Mutating a minibinder against a bacterial nucleotidyltransferase domain protein

The target is a bacterial polymerase beta nucleotidyltransferase domain-containing protein.

Target sequence: MNPEMTEQQDYSRFIRAWRERISAREKYLSDCRKRAYRQAQKAVSTLQKEYGIKKAFLFGSLLDKNRFTDRSDIDLAVEGLEKAALFEAIGRLSQLGQFHIDILPWEDCKHSLKKEILLNGKLIYENSR

Starting binder sequence: MLEFLKDPKAVRRYIEDMAKRDPKLLEFVYKVFKRNYKRRPKYRRRYPLFYKYLKEYFRRYRR

Predicted complex (target, then binder):
């Protein structure tokens, strides 16, 4: 038996197994991102129906596949949510799915964060009425 | 504004008003905050007084 050839075969199997694990992880995270996006849409629908919000922006790691993990939050900036309703809304949205939803009132965003959201975020709801 | 979250009197009033309007919802909010306060730095940064007084409110009712 040639030890060098056996060692090369073991190295090749290791590389292939490693590549398969990476590909499976990427598929899993892609599916997670799709589920998180659908949950975000459901959350915004709930906010519109129950609290009459004006706008909702999605931002943060959900929009960047290089940052997103299955432990990421769904980050929403919401315009038109009354202060008195904020914690009620947080409670109601906590049951919509796998991902934690972080609600930030647009009116409380610092100027620099508003600019970041307008540049790199996604407007996913706007009241047309 | 969320600035009221730094004023103990305003936070206590907010919790009392929610409890009068919907005590089951307040209990649910407490469970959500209890879980997330430990797990999520954003909660510890934004809501230290709110969570403190949520705990105080429900501690009194367990006696």
């Amino acid at each position: 038996m040639n030890p060098e050839m056996t060692e090369q075969q073991d190295y090749s199997r290791f590389i292939r197994a490693w590549r398969e694990r990476i590909s499976a992880r990427e598929k899993y995270l892609s599916d997670c991102r799709k589920r998180a996006y659908r949950q975000a849409q459901k959350a915004v629908s709930t906010l519109q129906k129950e609290y009459g919000i004006k706008k909702a922006f999605l931002f943060g790691s959900l929009l960047d596949k290089n940052r997103f993990t299955d432990r990421s939050d769904i980050d929403l900036a919401v315009e038109g949510l009354e202060k008195a309703a904020l914690f009620e809304a947080i409670g109601r949205l906590s049951q919509l799915g796998q991902f934690h939803i972080d609600i930030l009132p647009w009116e409380d965003c610092k100027h620099s964060l508003k600019k970041e959201i307008l540049l790199n975020g996604k407007l996913i709801y706007e009241n047309s009425r | 504004m969320l600035e009221f979250l730094k004023d103990p009197k305003a936070v206590r009033r907010y919790i009392e008003d929610m409890a009068k309007r919907d005590p089951k919802l307040l209990e649910f909010v407490y469970k959500v905050f209890k879980r997330n306060y430990k797990r999520r730095p954003k909660y510890r940064r934004r809501y230290p007084l709110f969570y403190k007084y949520l705990k105080e409110y429900f501690r009194r009712y367990r006696r």

All structures and binding changes described here are computational predictions, and none has been measured.

How would L2R change the binder's engagement with the target, given that binder Leu2, in a loop, rests against target Pro105 and Asp108 and hydrogen-bonds to Asp108 through its backbone? It greatly weakens predicted engagement, so the starting design remains the parent, the best design so far. The variant cannot be placed reliably on the target. A nearby aspartate might seem to invite arginine, but leucine's nonpolar fit against the proline probably matters more.

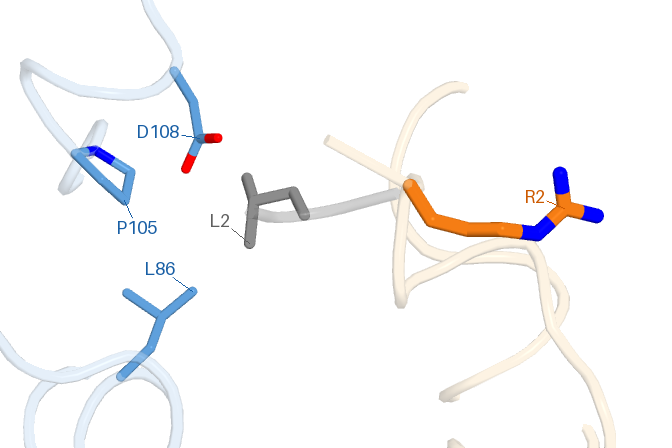
L2R is laid onto the parent's pose, with the old side chain gray, the new one orange, and target Leu86, Pro105 and Asp108 blue. Here and below, any dashes link polar atoms that lie close in one sampled model; a bond that most other predictions lack is treated as absent in the text.

Would L25M, which replaces a leucine in the binder's second helix that touches target Glu88, make the binder better? Probably, yes: the predicted gain is large, and this variant becomes the parent. Met25 still touches Glu88, while binder Met18 now reaches that residue too and binder Arg21 hydrogen-bonds to the backbone of target Ala84. The flexible, unbranched methionine may let the first helix settle more closely against the target.

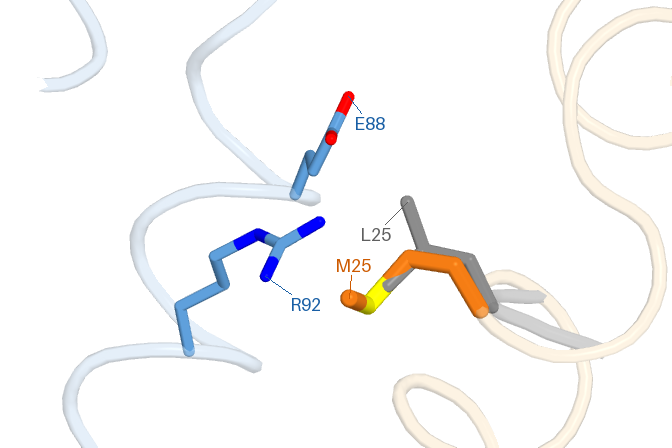
L25M is shown with target Glu88 and Arg92.

What is the call on V29I, which enlarges a second-helix valine lying against target Phe87: keep, cut, or indifferent? Cut; predicted binding is far worse. Ile29 still meets Phe87, as binder Phe4 now does, but binder Leu2 loses target Pro105 and binder Tyr14 loses its hold on target Lys83. The extra carbon may crowd a snug site and shift the binder.

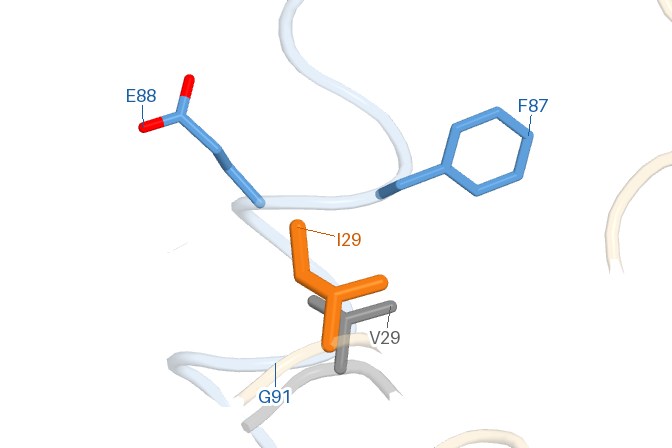
V29I is shown with target Phe87, Glu88 and Gly91.

Would R46M, at a third-helix arginine that forms a salt bridge with target Asp102, disrupt binding? Yes, modelled binding is severely disrupted. Met46 has no lasting contact with the target, and the bridge from binder Lys42 to target Asp75 also disappears, although binder Phe4 gains target Phe87. This acidic patch likely needs a positive partner, which methionine cannot supply.

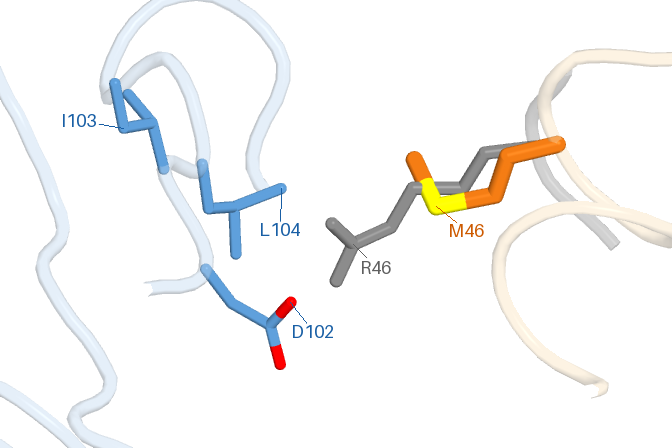
R46M is shown with target Asp102, Ile103 and Leu104.

How would V29A, which shortens the binder valine touching target Phe87, change engagement? Predicted engagement falls sharply, and no dependable bound arrangement emerges. Alanine probably leaves a gap beside the aromatic ring. Together with the isoleucine step, this suggests a site with little tolerance for either more or less bulk than valine.

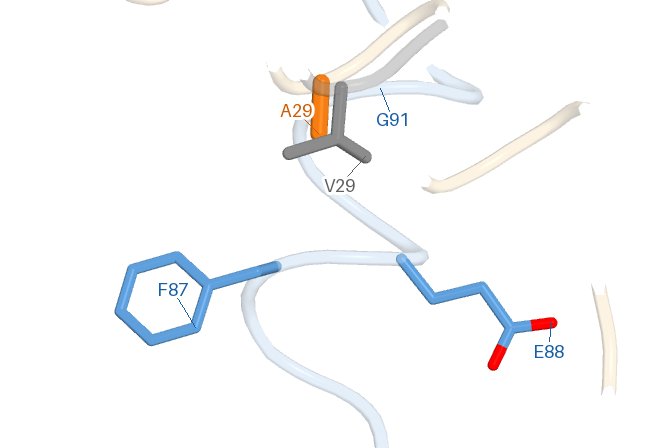
V29A is shown with target Phe87, Glu88 and Gly91.

Would M18L, at a first-helix methionine that contacts target Glu88 in the parent, improve the binder? Probably not; it looks far worse in the model. Leu18 keeps that contact, but binder Leu2 loses target Pro105 and its hydrogen bond to Asp108, and binder Tyr14 no longer bonds to the backbone of target Lys83. A branched side chain may change how the helix sits, with effects reaching the N-terminal loop.

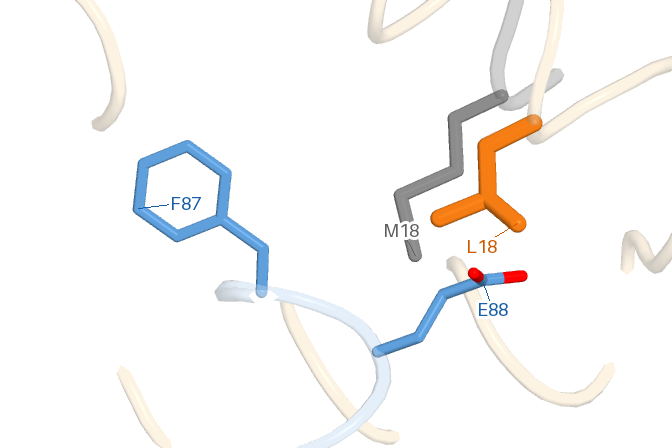
M18L is shown with target Phe87 and Glu88.

Is L2R a keep, a cut, or a matter of indifference in the parent carrying Met25, where binder Leu2 still touches target Pro105 and Asp108 and makes its backbone hydrogen bond? It is a cut; computed binding drops steeply. Once again the model finds no trustworthy placement. Whatever Met25 contributes, it apparently cannot make up for a long, charged side chain in place of this leucine.

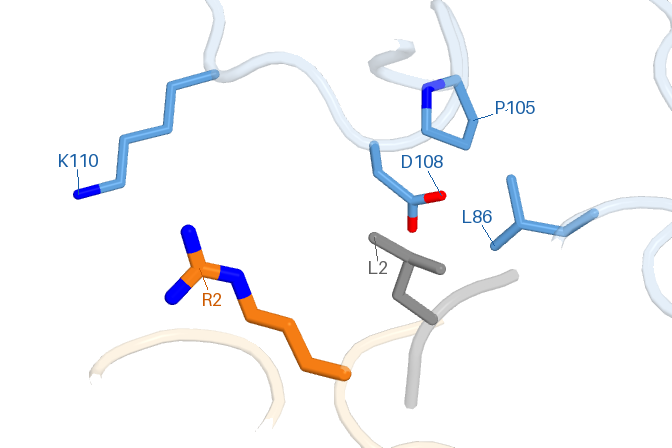
L2R is laid onto the parent's pose beside target Leu86, Pro105, Asp108 and Lys110.

Would F4L, at a phenylalanine in the binder's N-terminal loop that leans on target Lys83, disrupt binding? Yes, the predicted loss is large. Leu4 still touches Lys83, and binder Lys42 gains a salt bridge to target Asp73, but the hydrogen bonds from binder Leu2 to target Asp108 and from binder Arg21 to target Ala84 are gone. The broad ring may brace this end of the binder better than leucine can.

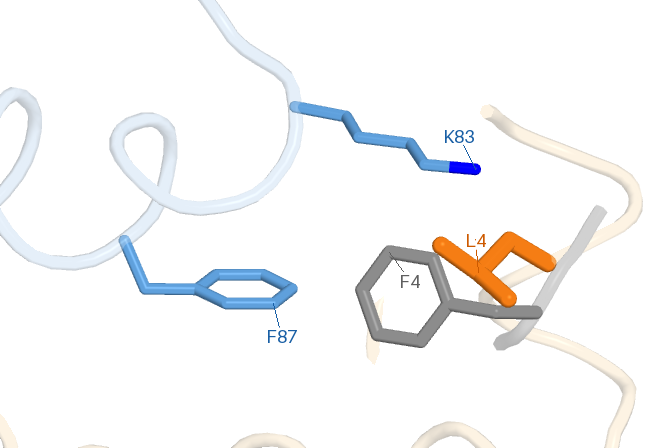
F4L is shown with target Lys83 and Phe87.

How would Y14E alter engagement, when binder Tyr14 in the first helix lies against target Lys83, Ala84 and Phe87 and hydrogen-bonds to their backbone? Engagement is expected to be much weaker. Glu14 touches Ala84 and Phe87 without those bonds, and binder Arg21 loses its bond to Ala84, though binder Phe4 and Met18 gain Phe87. A likely cause is that charged glutamate has neither tyrosine's flat surface nor a hydrogen to donate to backbone carbonyls.

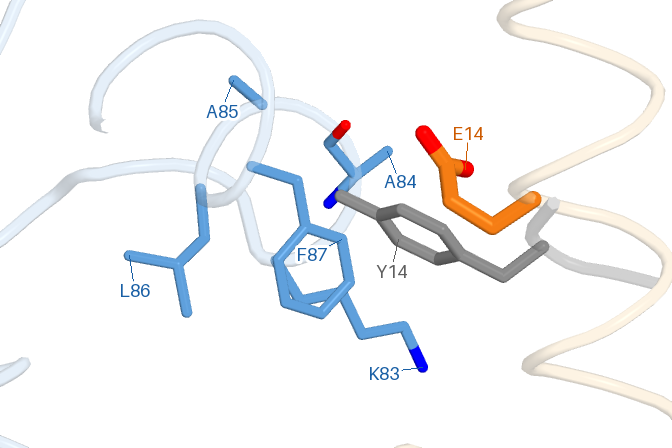
Y14E is shown with target Lys83, Ala84, Ala85, Leu86 and Phe87.

Would R40L make the binder better, given that this loop arginine forms a salt bridge with target Asp73 and touches target His100? Probably not; the prediction is far worse. Leu40 retains His100 but loses the bridge, and binder Val32 leaves target Ser94. Binder Asn36 now touches His100, binder Arg39 bonds to the backbone of target Arg71, and binder Lys42 pairs with Asp73. These replacements seem a poor substitute for one side chain that provides both charge and packing.

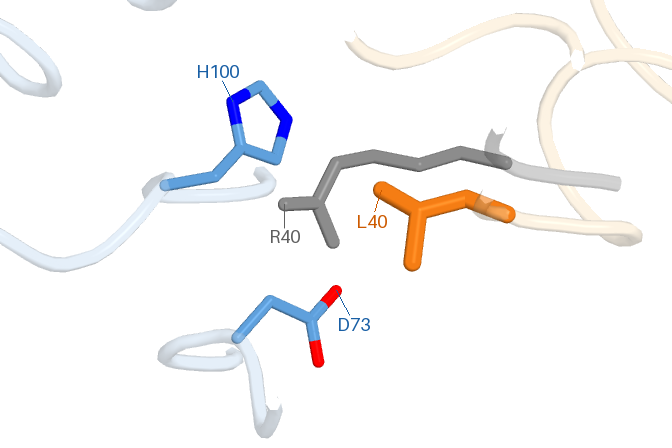
R40L is shown with target Asp73 and His100.

Keep, cut, or indifferent: which fits Y43V, at a third-helix tyrosine that both touches and hydrogen-bonds to target His100? Cut; predicted binding worsens, though less drastically than in the previous step. Val43 contacts His100 without the hydrogen bond, plausibly the main cost. Elsewhere, binder Phe4 and Phe28 gain target Phe87 and Arg92 respectively, and binder Val32 trades target Ser94 for Gly91. Binder Met18 loses target Glu88, and binder Leu2 loses its bond to target Asp108.

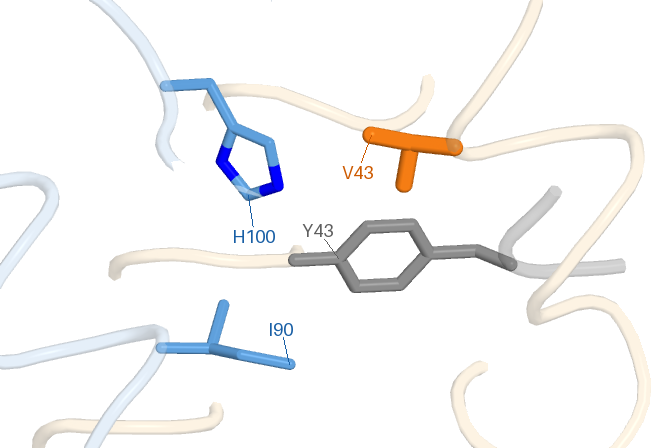
Y43V is shown with target Ile90 and His100.

Would R46H, which puts histidine where the binder's arginine pairs with target Asp102, disturb binding? Yes, predicted binding suffers badly, and the bound position is too uncertain to read contacts from. Histidine is shorter than arginine and mostly uncharged at neutral pH. As with methionine, the likely problem is the lack of a positive charge within reach of Asp102.

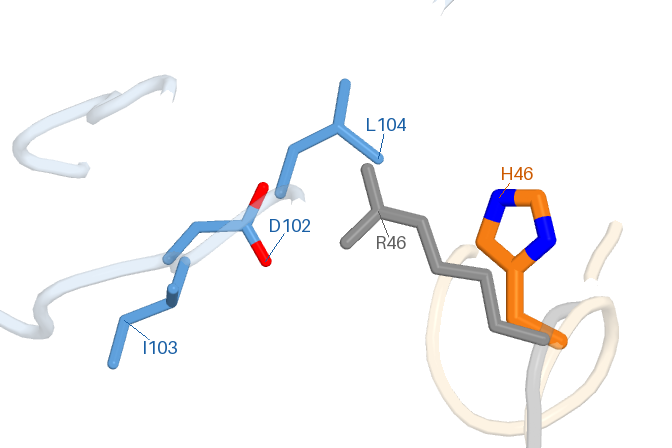
R46H is laid onto the parent's pose beside target Asp102, Ile103 and Leu104.

How would F50L, at a fourth-helix phenylalanine resting against target Phe87, affect engagement? It weakens modelled engagement by a wide margin. Leu50 still reaches Phe87, yet binder Met18, Arg21 and Val32 lose their respective links to target Glu88, Ala84 and Ser94. The larger ring may support the arrangement of the binder's helices as well as contacting the target.

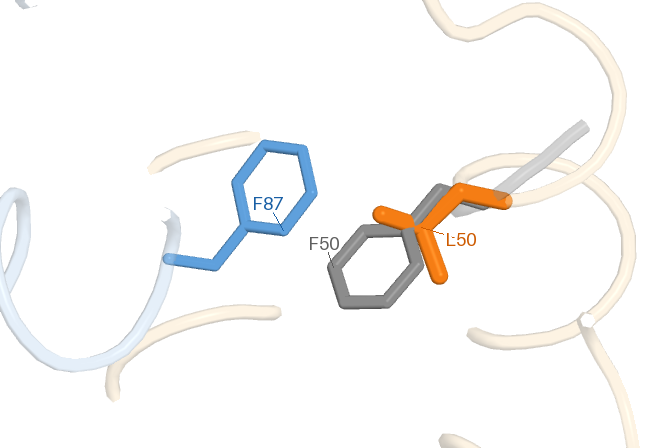
F50L is shown with target Phe87.

Would Y14Q improve the binder, replacing the tyrosine that covers target Lys83, Ala84 and Phe87 and bonds to their backbone? Probably not; the computed result is much worse. Gln14 bonds to the Lys83 backbone and touches Ala84 and Phe87. Binder Phe4 gains Phe87 and binder Lys42 pairs with target Asp73, but binder Arg21 loses its bond to Ala84. Since neutral glutamine and charged glutamate both fare poorly, tyrosine's ring and reach are probably what count.

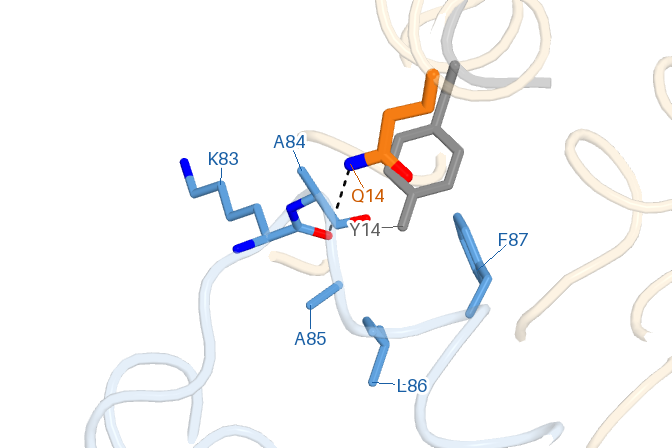
Y14Q is shown with target Lys83, Ala84, Ala85, Leu86 and Phe87.

What is the call on F28L, at a second-helix phenylalanine lying over target Gly91 and Gln95: keep, cut, or indifferent? Keep; predicted binding improves, and the parent now carries F28L with L25M. Leu28 holds the same contacts. Binder Met1, Met18 and Met25 gain target Asp108, Phe87 and Gly91 respectively, while binder Val32 loses target Ser94. Glycine leaves the target helix's backbone exposed, so a smaller nonpolar partner may allow a closer approach.

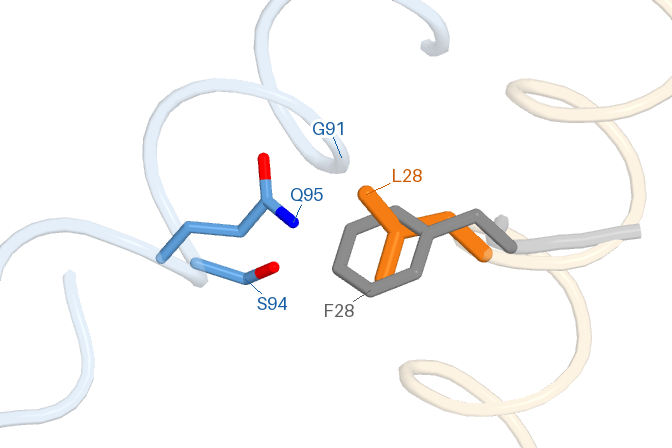
F28L is shown with target Gly91, Ser94 and Gln95.

Would F33Y, which adds a hydroxyl to a second-helix ring touching target Phe87, disrupt binding? Yes, the model predicts a major loss, and the parent stands. Tyr33 still meets Phe87, but binder Leu2 moves from target Pro105 and Asp108 to Lys83, which binder Phe4 no longer touches. Binder Lys42 gains a bridge to target Asp73 and packing against Asp102. The hydroxyl may be awkward in nonpolar surroundings, though the local contacts do not explain these distant shifts.

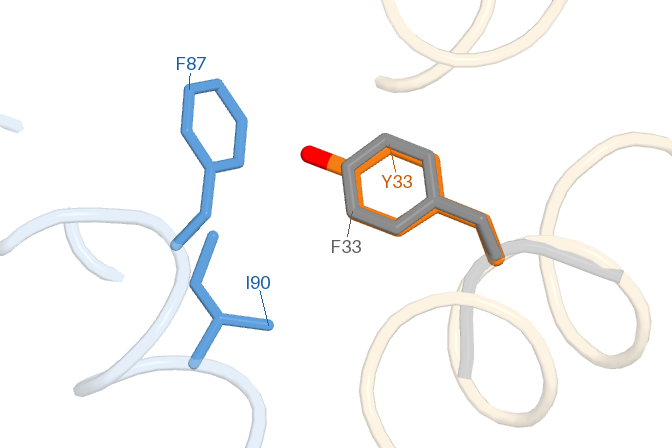
F33Y is shown with target Phe87 and Ile90.

The best design overall carries L25M and F28L. It is predicted to bind far better than the starting design, and its interface is modelled with confidence.

Final binder sequence: MLEFLKDPKAVRRYIEDMAKRDPKMLELVYKVFKRNYKRRPKYRRRYPLFYKYLKEYFRRYRR

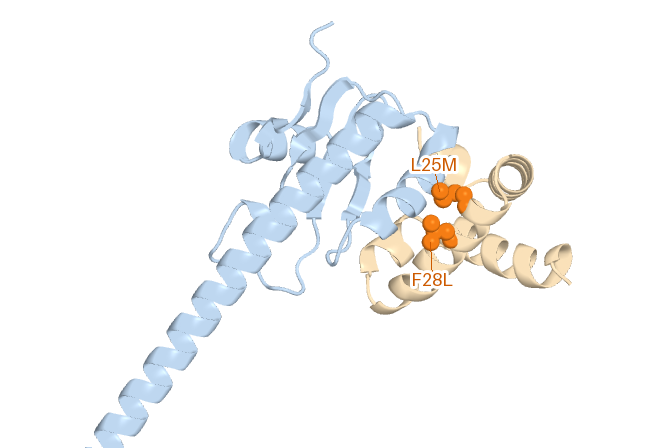
The final complex has the target in pale blue and the binder in pale orange, with the L25M and F28L side chains as orange spheres.

The predictions favor a binder that surrounds target Phe87 with closely fitted nonpolar side chains. Binder Leu5, Tyr14, Met18, Val29, Phe33, Tyr47 and Phe50 all meet it, although Leu5 and Tyr47 are untested. Among the residues tried, binder position 29 does best with valine, positions 33 and 50 with phenylalanine, and position 14 with tyrosine, which also bonds to the target backbone. Along target Glu88, Gly91 and Gln95, the preference is for flexible methionines at binder positions 18 and 25 and leucine at 28.

At the polar part of the site, the predictions favor long, positive side chains: binder Arg40 for target Asp73 and binder Arg46 for target Asp102, with the untested binder Lys42 bridging target Asp75 and Asp102. Binder Tyr43 adds a hydrogen bond to target His100. In the N-terminal loop, they favor Leu2 against target Pro105 and Asp108, and Phe4 against target Lys83.

The mutations they disfavor put arginine at position 2, remove the charge at 40 or 46, resize Val29, branch the side chain at 18, add a hydroxyl at 33, or give up the rings at 4, 14, 43 and 50. A mutation can keep its own contact and still lower predicted binding, so each is best judged across the whole interface.